# Mutating a minibinder against Hymenobacter Coq4

The binder covered a largely helical patch of Coq4, a coenzyme Q biosynthesis protein from Hymenobacter. Leucines, a tryptophan and a tyrosine made much of this surface hydrophobic, with arginine and lysine side chains alongside. Every structure and binding outcome here came from a prediction model, and none was measured.

Target sequence: MHKDSPVALNAYQRLVRKIVAHAETSFLIPLFWWFYGARPSATPMLYLSGLPVGTLGRAVADGLHCHGFQLIPNYENHDLKHALLGYGMTPEEELRMQAFMLGNGNRSPTCFGALLFAVLMPELWANLLVHYRQGKLVSPVFRWSLVDYAAKDLENLRQEIGLYAARNQQKVRILQPLVASAVSIS

Starting binder, 70 residues: SLSLSDRLALFLEMLIDAANPDPYAKLEFAKAVKEFIERNFSGEGAKFIVEAFDKLIARFKVQVEEFERQ

Folding the sequences together gives this model.
Amino acid sequence: MHKDSPVALNAYQRLVRKIVAHAETSFLIPLFWWFYGARPSATPMLYLSGLPVGTLGRAVADGLHCHGFQLIPNYENHDLKHALLGYGMTPEEELRMQAFMLGNGNRSPTCFGALLFAVLMPELWANLLVHYRQGKLVSPVFRWSLVDYAAKDLENLRQEIGLYAARNQQKVRILQPLVASAVSIS
Amino acid sequence: SLSLSDRLALFLEMLIDAANPDPYAKLEFAKAVKEFIERNFSGEGAKFIVEAFDKLIARFKVQVEEFERQ
């Protein structure tokens, strides 16, 4: 529909995206379970789907339903970040979210493991720094759990953590130094 | 549009800042890595990486100057 493909991907870029899309289930989730375990999700889908429209938990449920996904054991806090921060499910968006979370304070092996795939996607490198900088400006959410925040209003949470202010600030700041440096590089 | 070395500098900034956000530490680390590469490697790959580090050092110098104005 309206999206995403104003810039055509070359054959290499398409292959890498397929690899990264597969890597979540084949590498990142197993890696996460190795370090943190595979306990059943504390917030069942039925509970999330019953929450009022506009809550974080309802947004998680609606996002999973829209993509035909199920809650993955002990991985619901990942889905929390997609909903809270507004990152989509594409490989590019997953890497942007991980860069954001690195800036926000996440130092887990799975965060670094995901970002390792960014080495294969140099077209994203500058954009990842933008999201990293946004994460640094936002109140820490890397330790949030879905069970604690599911019933809370999503837009209120975004305001409270400073998400919109951070996105405004970093979009302008990062672009300006690079554009201006062509004049001052000597 | 950004050159490949510009993009690499920005990617490196993210990684180095995540390791240690102190402006002085970042600047000195980037200088040390550049010098190590210059002394130990030659060729087009090394020139490319040195170019990226020059851009990164310029960015970290600005951050040090901004920090000193606070």
């Amino acid at each position: 529909m309206h999206k995403d493909s104003p810039v055509a991907l070359n054959a290499y870029q398409r292959l890498v995206r397929k690899i990264v899309a597969h890597a979540e289930t084949s590498f990142l989730i197993p890696l996460f379970w190795w370090f943190y375990g595979a306990r059943p999700s504390a917030t069942p889908m039925l509970y999330l789907s019953g929450l009022p429209v506009g809550t974080l938990g309802r947004a998680v449920a609606d996002g999973l339903h829209c993509h035909g996904f199920q809650l993955i054991p002990n991985y619901e806090n990942h889905d929390l970040k997609h909903a809270l921060l507004g990152y989509g499910m594409t490989p590019e968006e997953e890497l942007r979210m991980q860069a954001f979370m690195l800036g926000n304070g996440n130092r887990s092996p799975t965060c670094f493991g995901a970002l390792l795939f960014a080495v294969l996607m140099p077209e994203l490198w500058a954009n990842l720094l933008v999201h990293y900088r946004q994460g640094k400006l936002v109140s820490p959410v890397f330790r949030w759990s879905l069970v604690d925040y599911a019933a809370k209003d999503l837009e209120n949470l975004r305001q409270e953590i400073g998400l919109y202010a951070a996105r405004n600030q970093q979009k302008v700041r990062i672009l300006q130094p690079l554009v201006a440096s062509a004049v001052s590089i000597s | 549009s950004l050159s490949l070395s510009d993009r690499l500098a920005l990617f490196l900034e993210m990684l180095i800042d995540a390791a240690n956000p102190d402006p002085y530490a970042k600047l000195e680390f980037a200088k040390a890595v550049k010098e190590f590469i210059e002394r130990n490697f030659s060729g087009e790959g090394a020139k490319f990486i040195v170019e990226a580090f020059d851009k990164l050092i310029a960015r970290f110098k600005v951050q040090v100057e901004e920090f000193e104005r606070q």

The binder made most of its starting contacts through helix 1, which ran from the target's Pro122 and Trp125, past Leu129, to Tyr132 and Lys136. Each trial put one mutation into the best design so far, called the incumbent.

## Trial 1: R7K

The computed result for R7K was tighter binding than the starting design. The binder's Arg7, in helix 1, had packed against the target's Trp125, and lysine kept that contact while the pose shifted. Both side chains can lay methylene groups along an indole ring and leave a positive tip exposed, so the contacts did not explain the gain. R7K was carried forward.

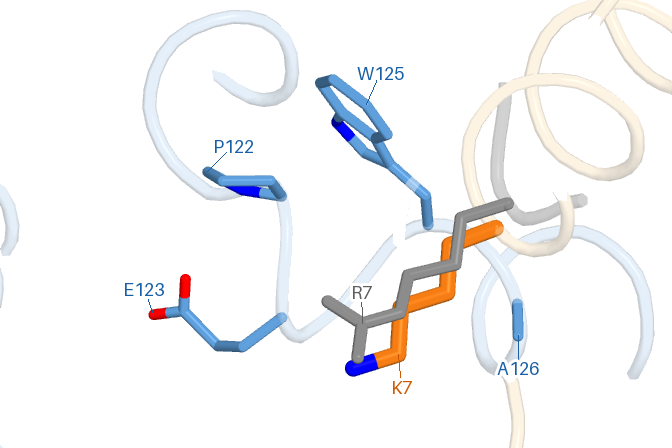
R7K beside the target's Pro122, Glu123, Trp125 and Ala126, with the old side chain gray, the new one orange and target residues blue. Dashes in these pictures mark polar contacts in a single prediction; only those that persist from model to model count as bonds in the text.

## Trial 2: A18E

The predicted effect of A18E on binding was a large reduction from the incumbent. The binder's Ala18, in helix 1, had nestled against the target's Leu102 and Tyr132, with backbone hydrogen bonds to Arg107 and Tyr132. The variant could not be placed reliably. A larger, charged side chain was probably hard to fit into such a close, hydrophobic contact.

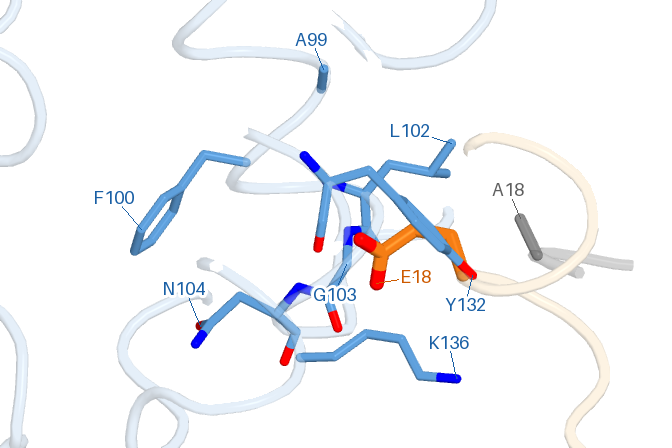
A18E overlaid on the earlier pose, near the target's Leu102, Gly103 and Tyr132.

## Trial 3: P21I

P21I was a probable severe impairment, leaving no dependable model of the complex. The binder's Pro21, in the loop after helix 1, had only grazed the target's Lys136, which hardly explained so large a loss. Proline restricts the backbone, so it may have held the loop in a useful shape.

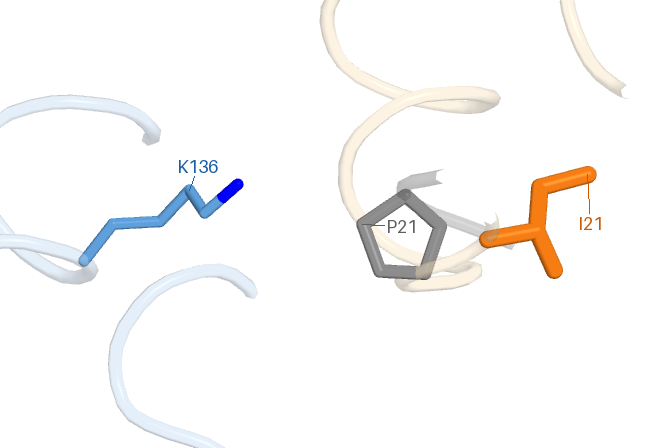
P21I superimposed on the earlier pose, with the target's Lys136.

## Trial 4: A18W

Prediction placed A18W far below the incumbent. Alanine's snug contact with the target's Leu102 and Tyr132 gave way to an uncertain pose. Since hydrophobic tryptophan fared as poorly as charged glutamate, size was the likely common problem: either could have kept the binder's backbone from its hydrogen bond partners.

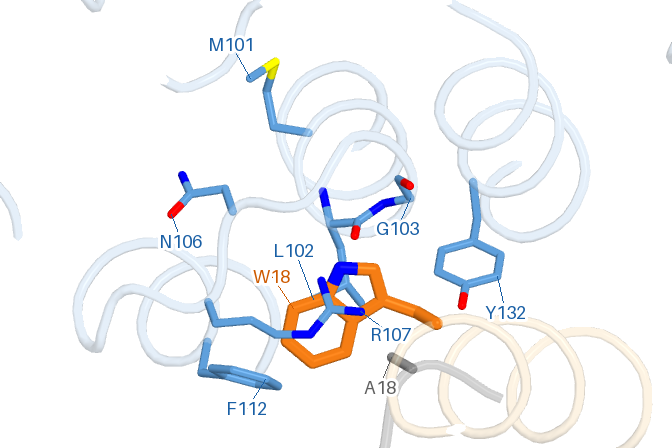
A18W overlaid on the earlier pose, among the target's Leu102, Arg107, Phe112 and Tyr132.

## Trial 5: K7I

The K7I variant was predicted to bind far less tightly than the incumbent. The binder's Lys7 had rested on the target's Trp125, whereas isoleucine yielded no trustworthy pose. Hydrophobicity alone apparently did not suffice beside this ring. Isoleucine is shorter, branched near the backbone and uncharged, and any of those differences might have mattered.

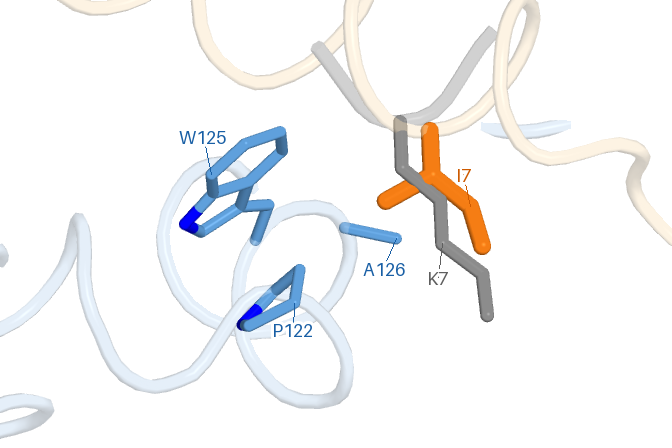
K7I with the target's Pro122, Trp125 and Ala126.

## Trial 6: F11E

For F11E, the computed binding was much weaker. The binder's Phe11, midway along helix 1, had packed against the target's Ala118, Val119, Trp125 and Leu128. With glutamate, the model found no convincing arrangement. Losing the ring and putting a carboxylate among nonpolar groups, with no counter-charge, probably undermined the hydrophobic center of the interface.

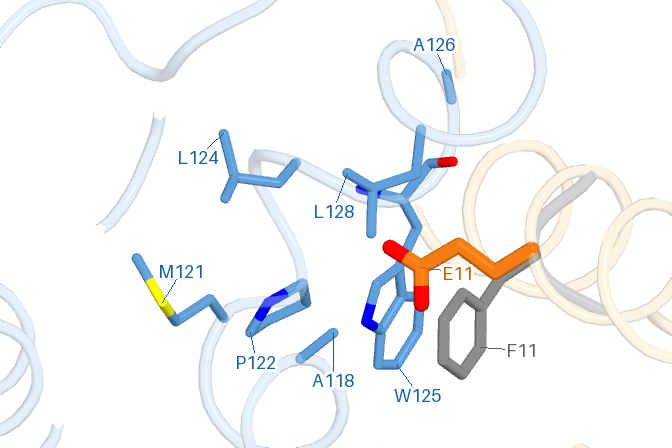
F11E laid onto the earlier pose, near the target's Ala118, Trp125 and Leu128.

## Trial 7: D17N

The modelled effect of D17N was a steep drop in binding. The binder's Asp17, in helix 1, had packed on and hydrogen-bonded to the target's Tyr132 while forming a salt bridge with Lys136. Asparagine left the pose in doubt. It has nearly the same shape as aspartate but is neutral, which suggested that the negative charge mattered.

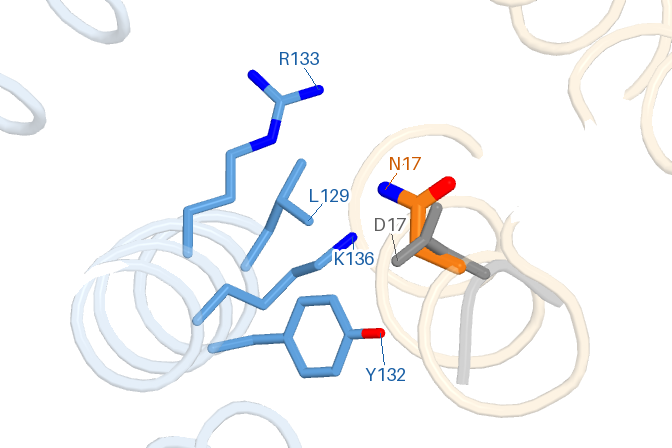
D17N overlaid on the earlier pose, with the target's Tyr132, Arg133 and Lys136.

## Trial 8: L10M

L10M came out as a probable improvement. The binder's Leu10, in helix 1, had packed against the target's Ala126 and Leu129, and methionine touched the same residues. Its flexible, unbranched chain may have followed that nonpolar surface more closely, though no new partner accounted for the gain. The incumbent became R7K/L10M.

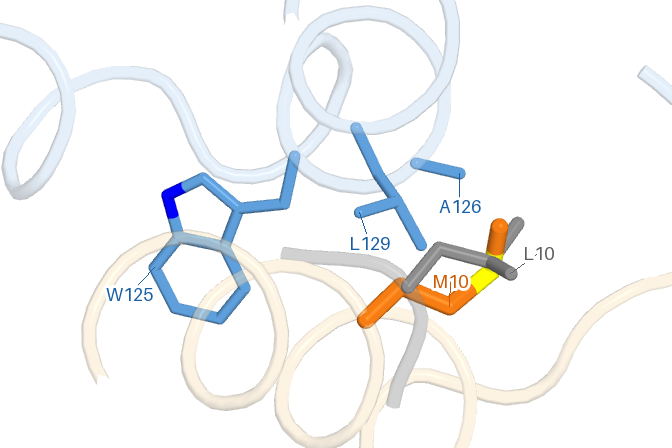
L10M beside the target's Trp125, Ala126 and Leu129.

## Trial 9: A32K

Modelling put A32K above the incumbent. Position 32, in the binder's helix 2, had no persistent target contact as either alanine or lysine, so the interface offered no explanation. An indirect effect on the binder's fold or surface charge was possible. The incumbent became R7K/L10M/A32K.

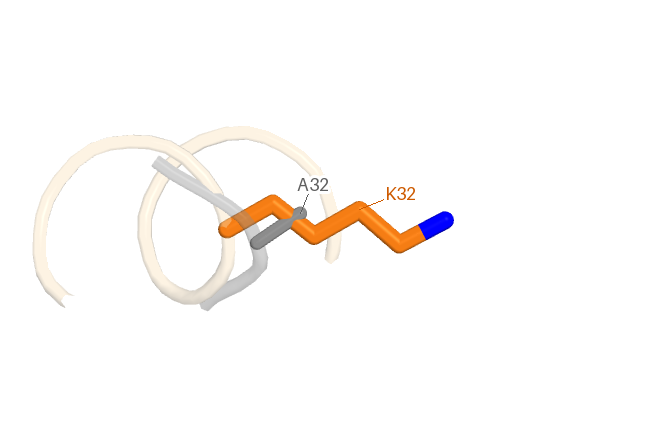
A32K, with no target residue near enough to draw.

## Trial 10: R59W

The R59W variant was expected to bind much less tightly than the incumbent. The binder's Arg59, in helix 3, had sat close to the target's Arg133. Tryptophan removed that apparent repulsion, yet the complex could no longer be modelled with confidence. Arginine may have had a useful role that a bulky, neutral ring could not fill.

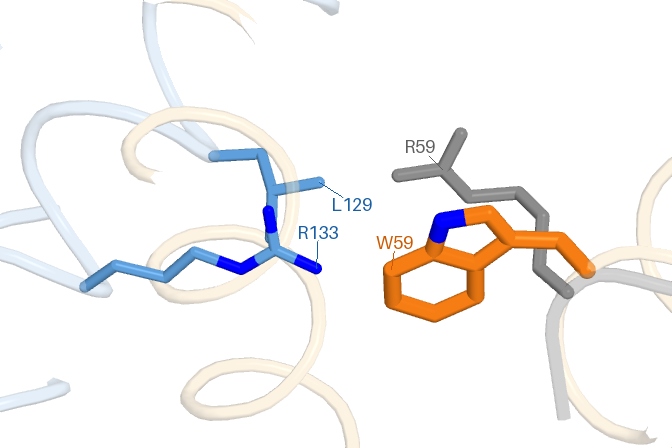
R59W superimposed on the earlier pose, near the target's Leu129 and Arg133.

## Trial 11: F67H

Computed binding for F67H was essentially unaltered. Neither phenylalanine nor histidine at this position, late in the binder's helix 3, kept steady contact with the target. That probably explained why a smaller, more polar ring was tolerated. The incumbent kept Phe67.

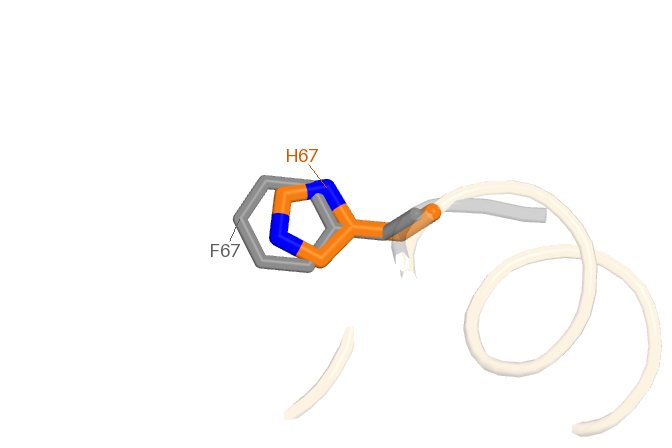
F67H, with no target residue within drawing range.

## Trial 12: F36Y

The predicted effect of F36Y was about neutral. It added a hydroxyl to a ring in the binder's helix 2 that had no lasting target contact before or after. Elsewhere, the binder's Met14 picked up packing against the target's Leu115, without a clear benefit. The mutation was not kept.

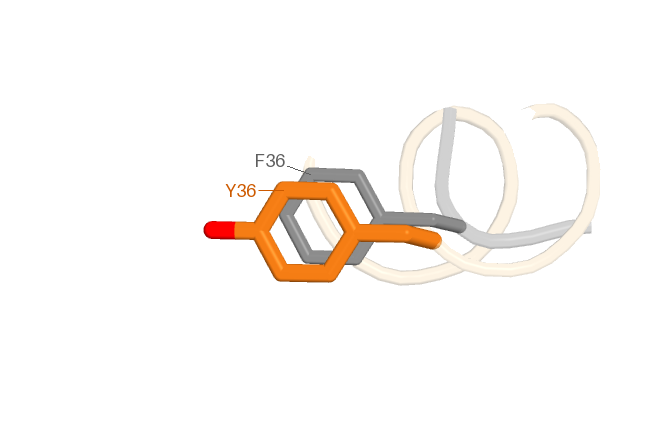
F36Y, with no target residue close enough to show.

## Trial 13: K7L

K7L was a probable impairment. Leucine still packed against the target's Trp125, as the binder's Lys7 had, and the predicted loss was milder than with isoleucine. Both aliphatic replacements fell short of lysine, suggesting that length or positive charge helped here. Isoleucine's branching next to the backbone may have added a further cost.

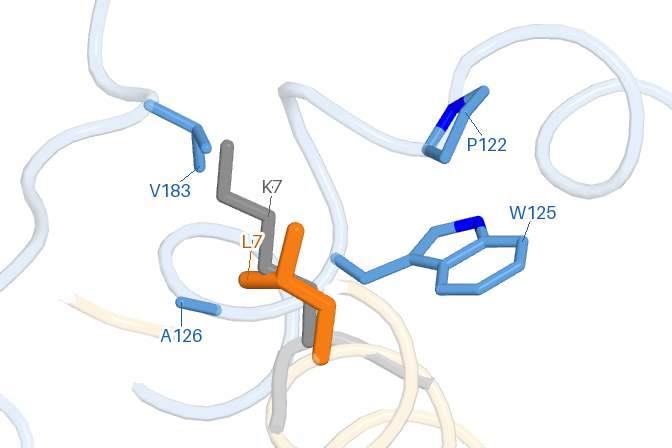
K7L with the target's Pro122, Trp125, Ala126 and Val183.

## Trial 14: E13Q

The prediction for E13Q fell far below the incumbent. The binder's Glu13, in helix 1, had packed against the target's Leu129 and formed a salt bridge with Arg133. Glutamine gave no reliable pose. Because it preserves the length and roughly the shape of glutamate, the missing charge was the likeliest cause.

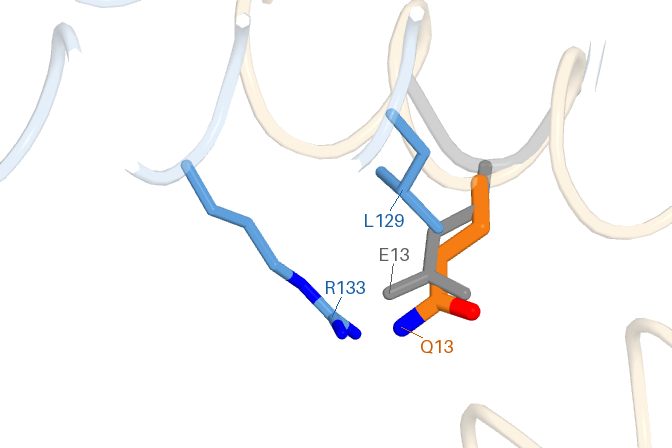
E13Q overlaid on the earlier pose, beside the target's Leu129 and Arg133.

## Trial 15: R59L

The R59L variant was modelled as binding less tightly than the incumbent. Where the binder's Arg59 had approached the target's Arg133, leucine made no steady contact, and the pose shifted. Removing the like charge had now hurt with both tryptophan and leucine, for reasons the contacts did not reveal. Perhaps arginine helped position the binder's nearby acidic side chains.

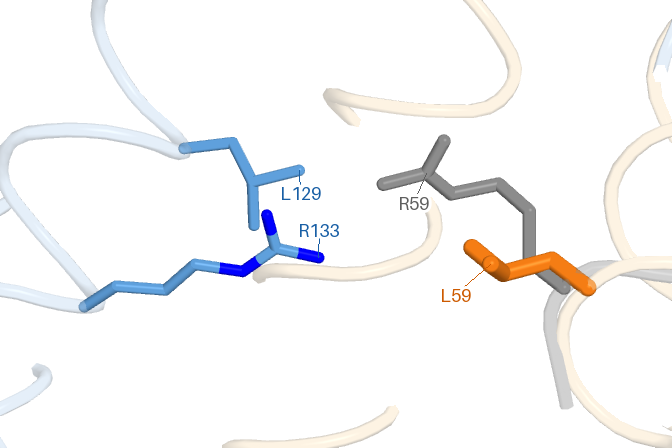
R59L near the target's Leu129 and Arg133.

## Trial 16: D17E

D17E was computed to weaken binding. Glutamate kept the packing on the target's Tyr132 and the salt bridge to Lys136, and added a bridge to Arg133. The binder's Met14 and Ala18 also gained packing on the target's Leu115 and Phe112, respectively. However, the hydrogen bonds to Tyr132 from both position 17 and the Ala18 backbone disappeared.

Keeping the charge cost less than the change to asparagine had, but the extra methylene apparently disturbed a geometry worth more than the added contacts.

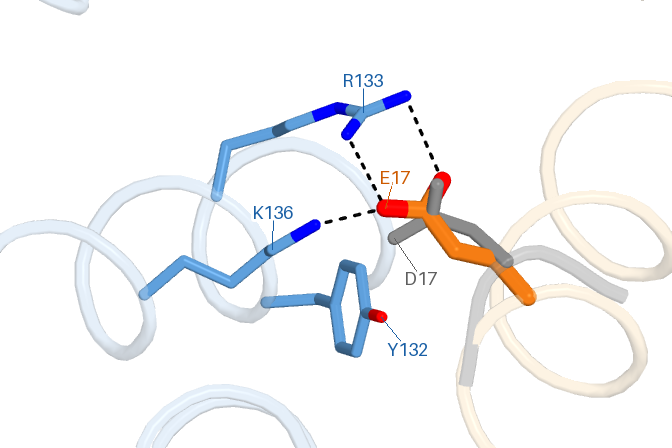
D17E with the target's Tyr132, Arg133 and Lys136.

## Trial 17: E13I

The predicted effect of E13I was a large loss of binding, with the pose left unresolved. Isoleucine could in principle pack against the target's Leu129, as the binder's Glu13 had, but could not pair with Arg133. Polar and hydrophobic neutral replacements had both fared badly, strengthening the inference that this position needed its charge.

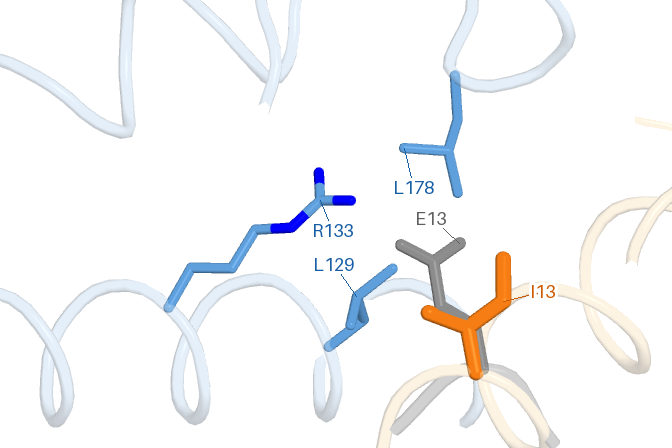
E13I near the target's Leu129, Arg133 and Leu178.

## The final design

The best design was R7K/L10M/A32K. It was predicted to bind far better than the start, and its interface was modelled with confidence.

Final sequence: SLSLSDKLAMFLEMLIDAANPDPYAKLEFAKKVKEFIERNFSGEGAKFIVEAFDKLIARFKVQVEEFERQ

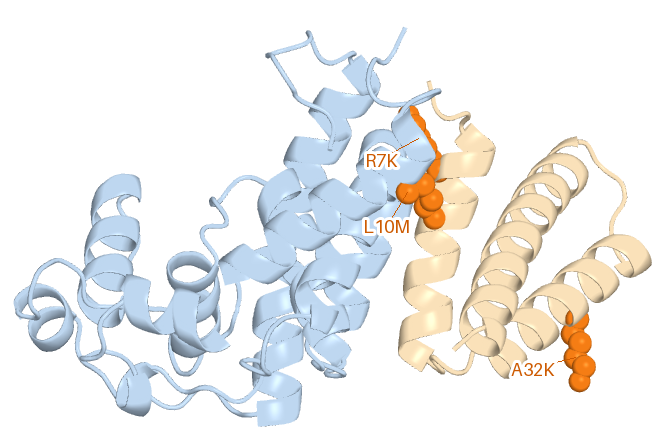
The final complex, with the target pale blue, the binder pale orange and the side chains changed by R7K/L10M/A32K as orange spheres.

## What this target wants from a binder

The predictions favored a helix with a hydrophobic face and an acidic edge. The binder's Leu4, Lys7 and Leu8 gathered on the target's Trp125, and lysine was the best residue tried at position 7. Methionine was preferred to leucine at position 10, over the target's Ala126 and Leu129, and Phe11 suited the patch around Val119 and Leu128. The binder's Met14 covered the target's Ala99, Leu102, Leu128 and Tyr132, although, like Leu4 and Leu8, it was never varied.

On the acidic edge, the predictions favored the binder's Glu13 opposite the target's Arg133, and the shorter Asp17 opposite Tyr132 and Lys136. Beside them, a small residue at position 18 appeared to let the binder's backbone reach the target's Arg107 and Tyr132. Less obviously, the model preferred Pro21, Lys32 and Arg59 on the binder to the alternatives tried.

The predictions argued against neutralizing either acid, lengthening Asp17, enlarging Ala18, putting a carboxylate at position 11 or using a branched aliphatic residue at position 7. Neither adding contacts nor removing an apparent charge clash was enough by itself to improve predicted binding.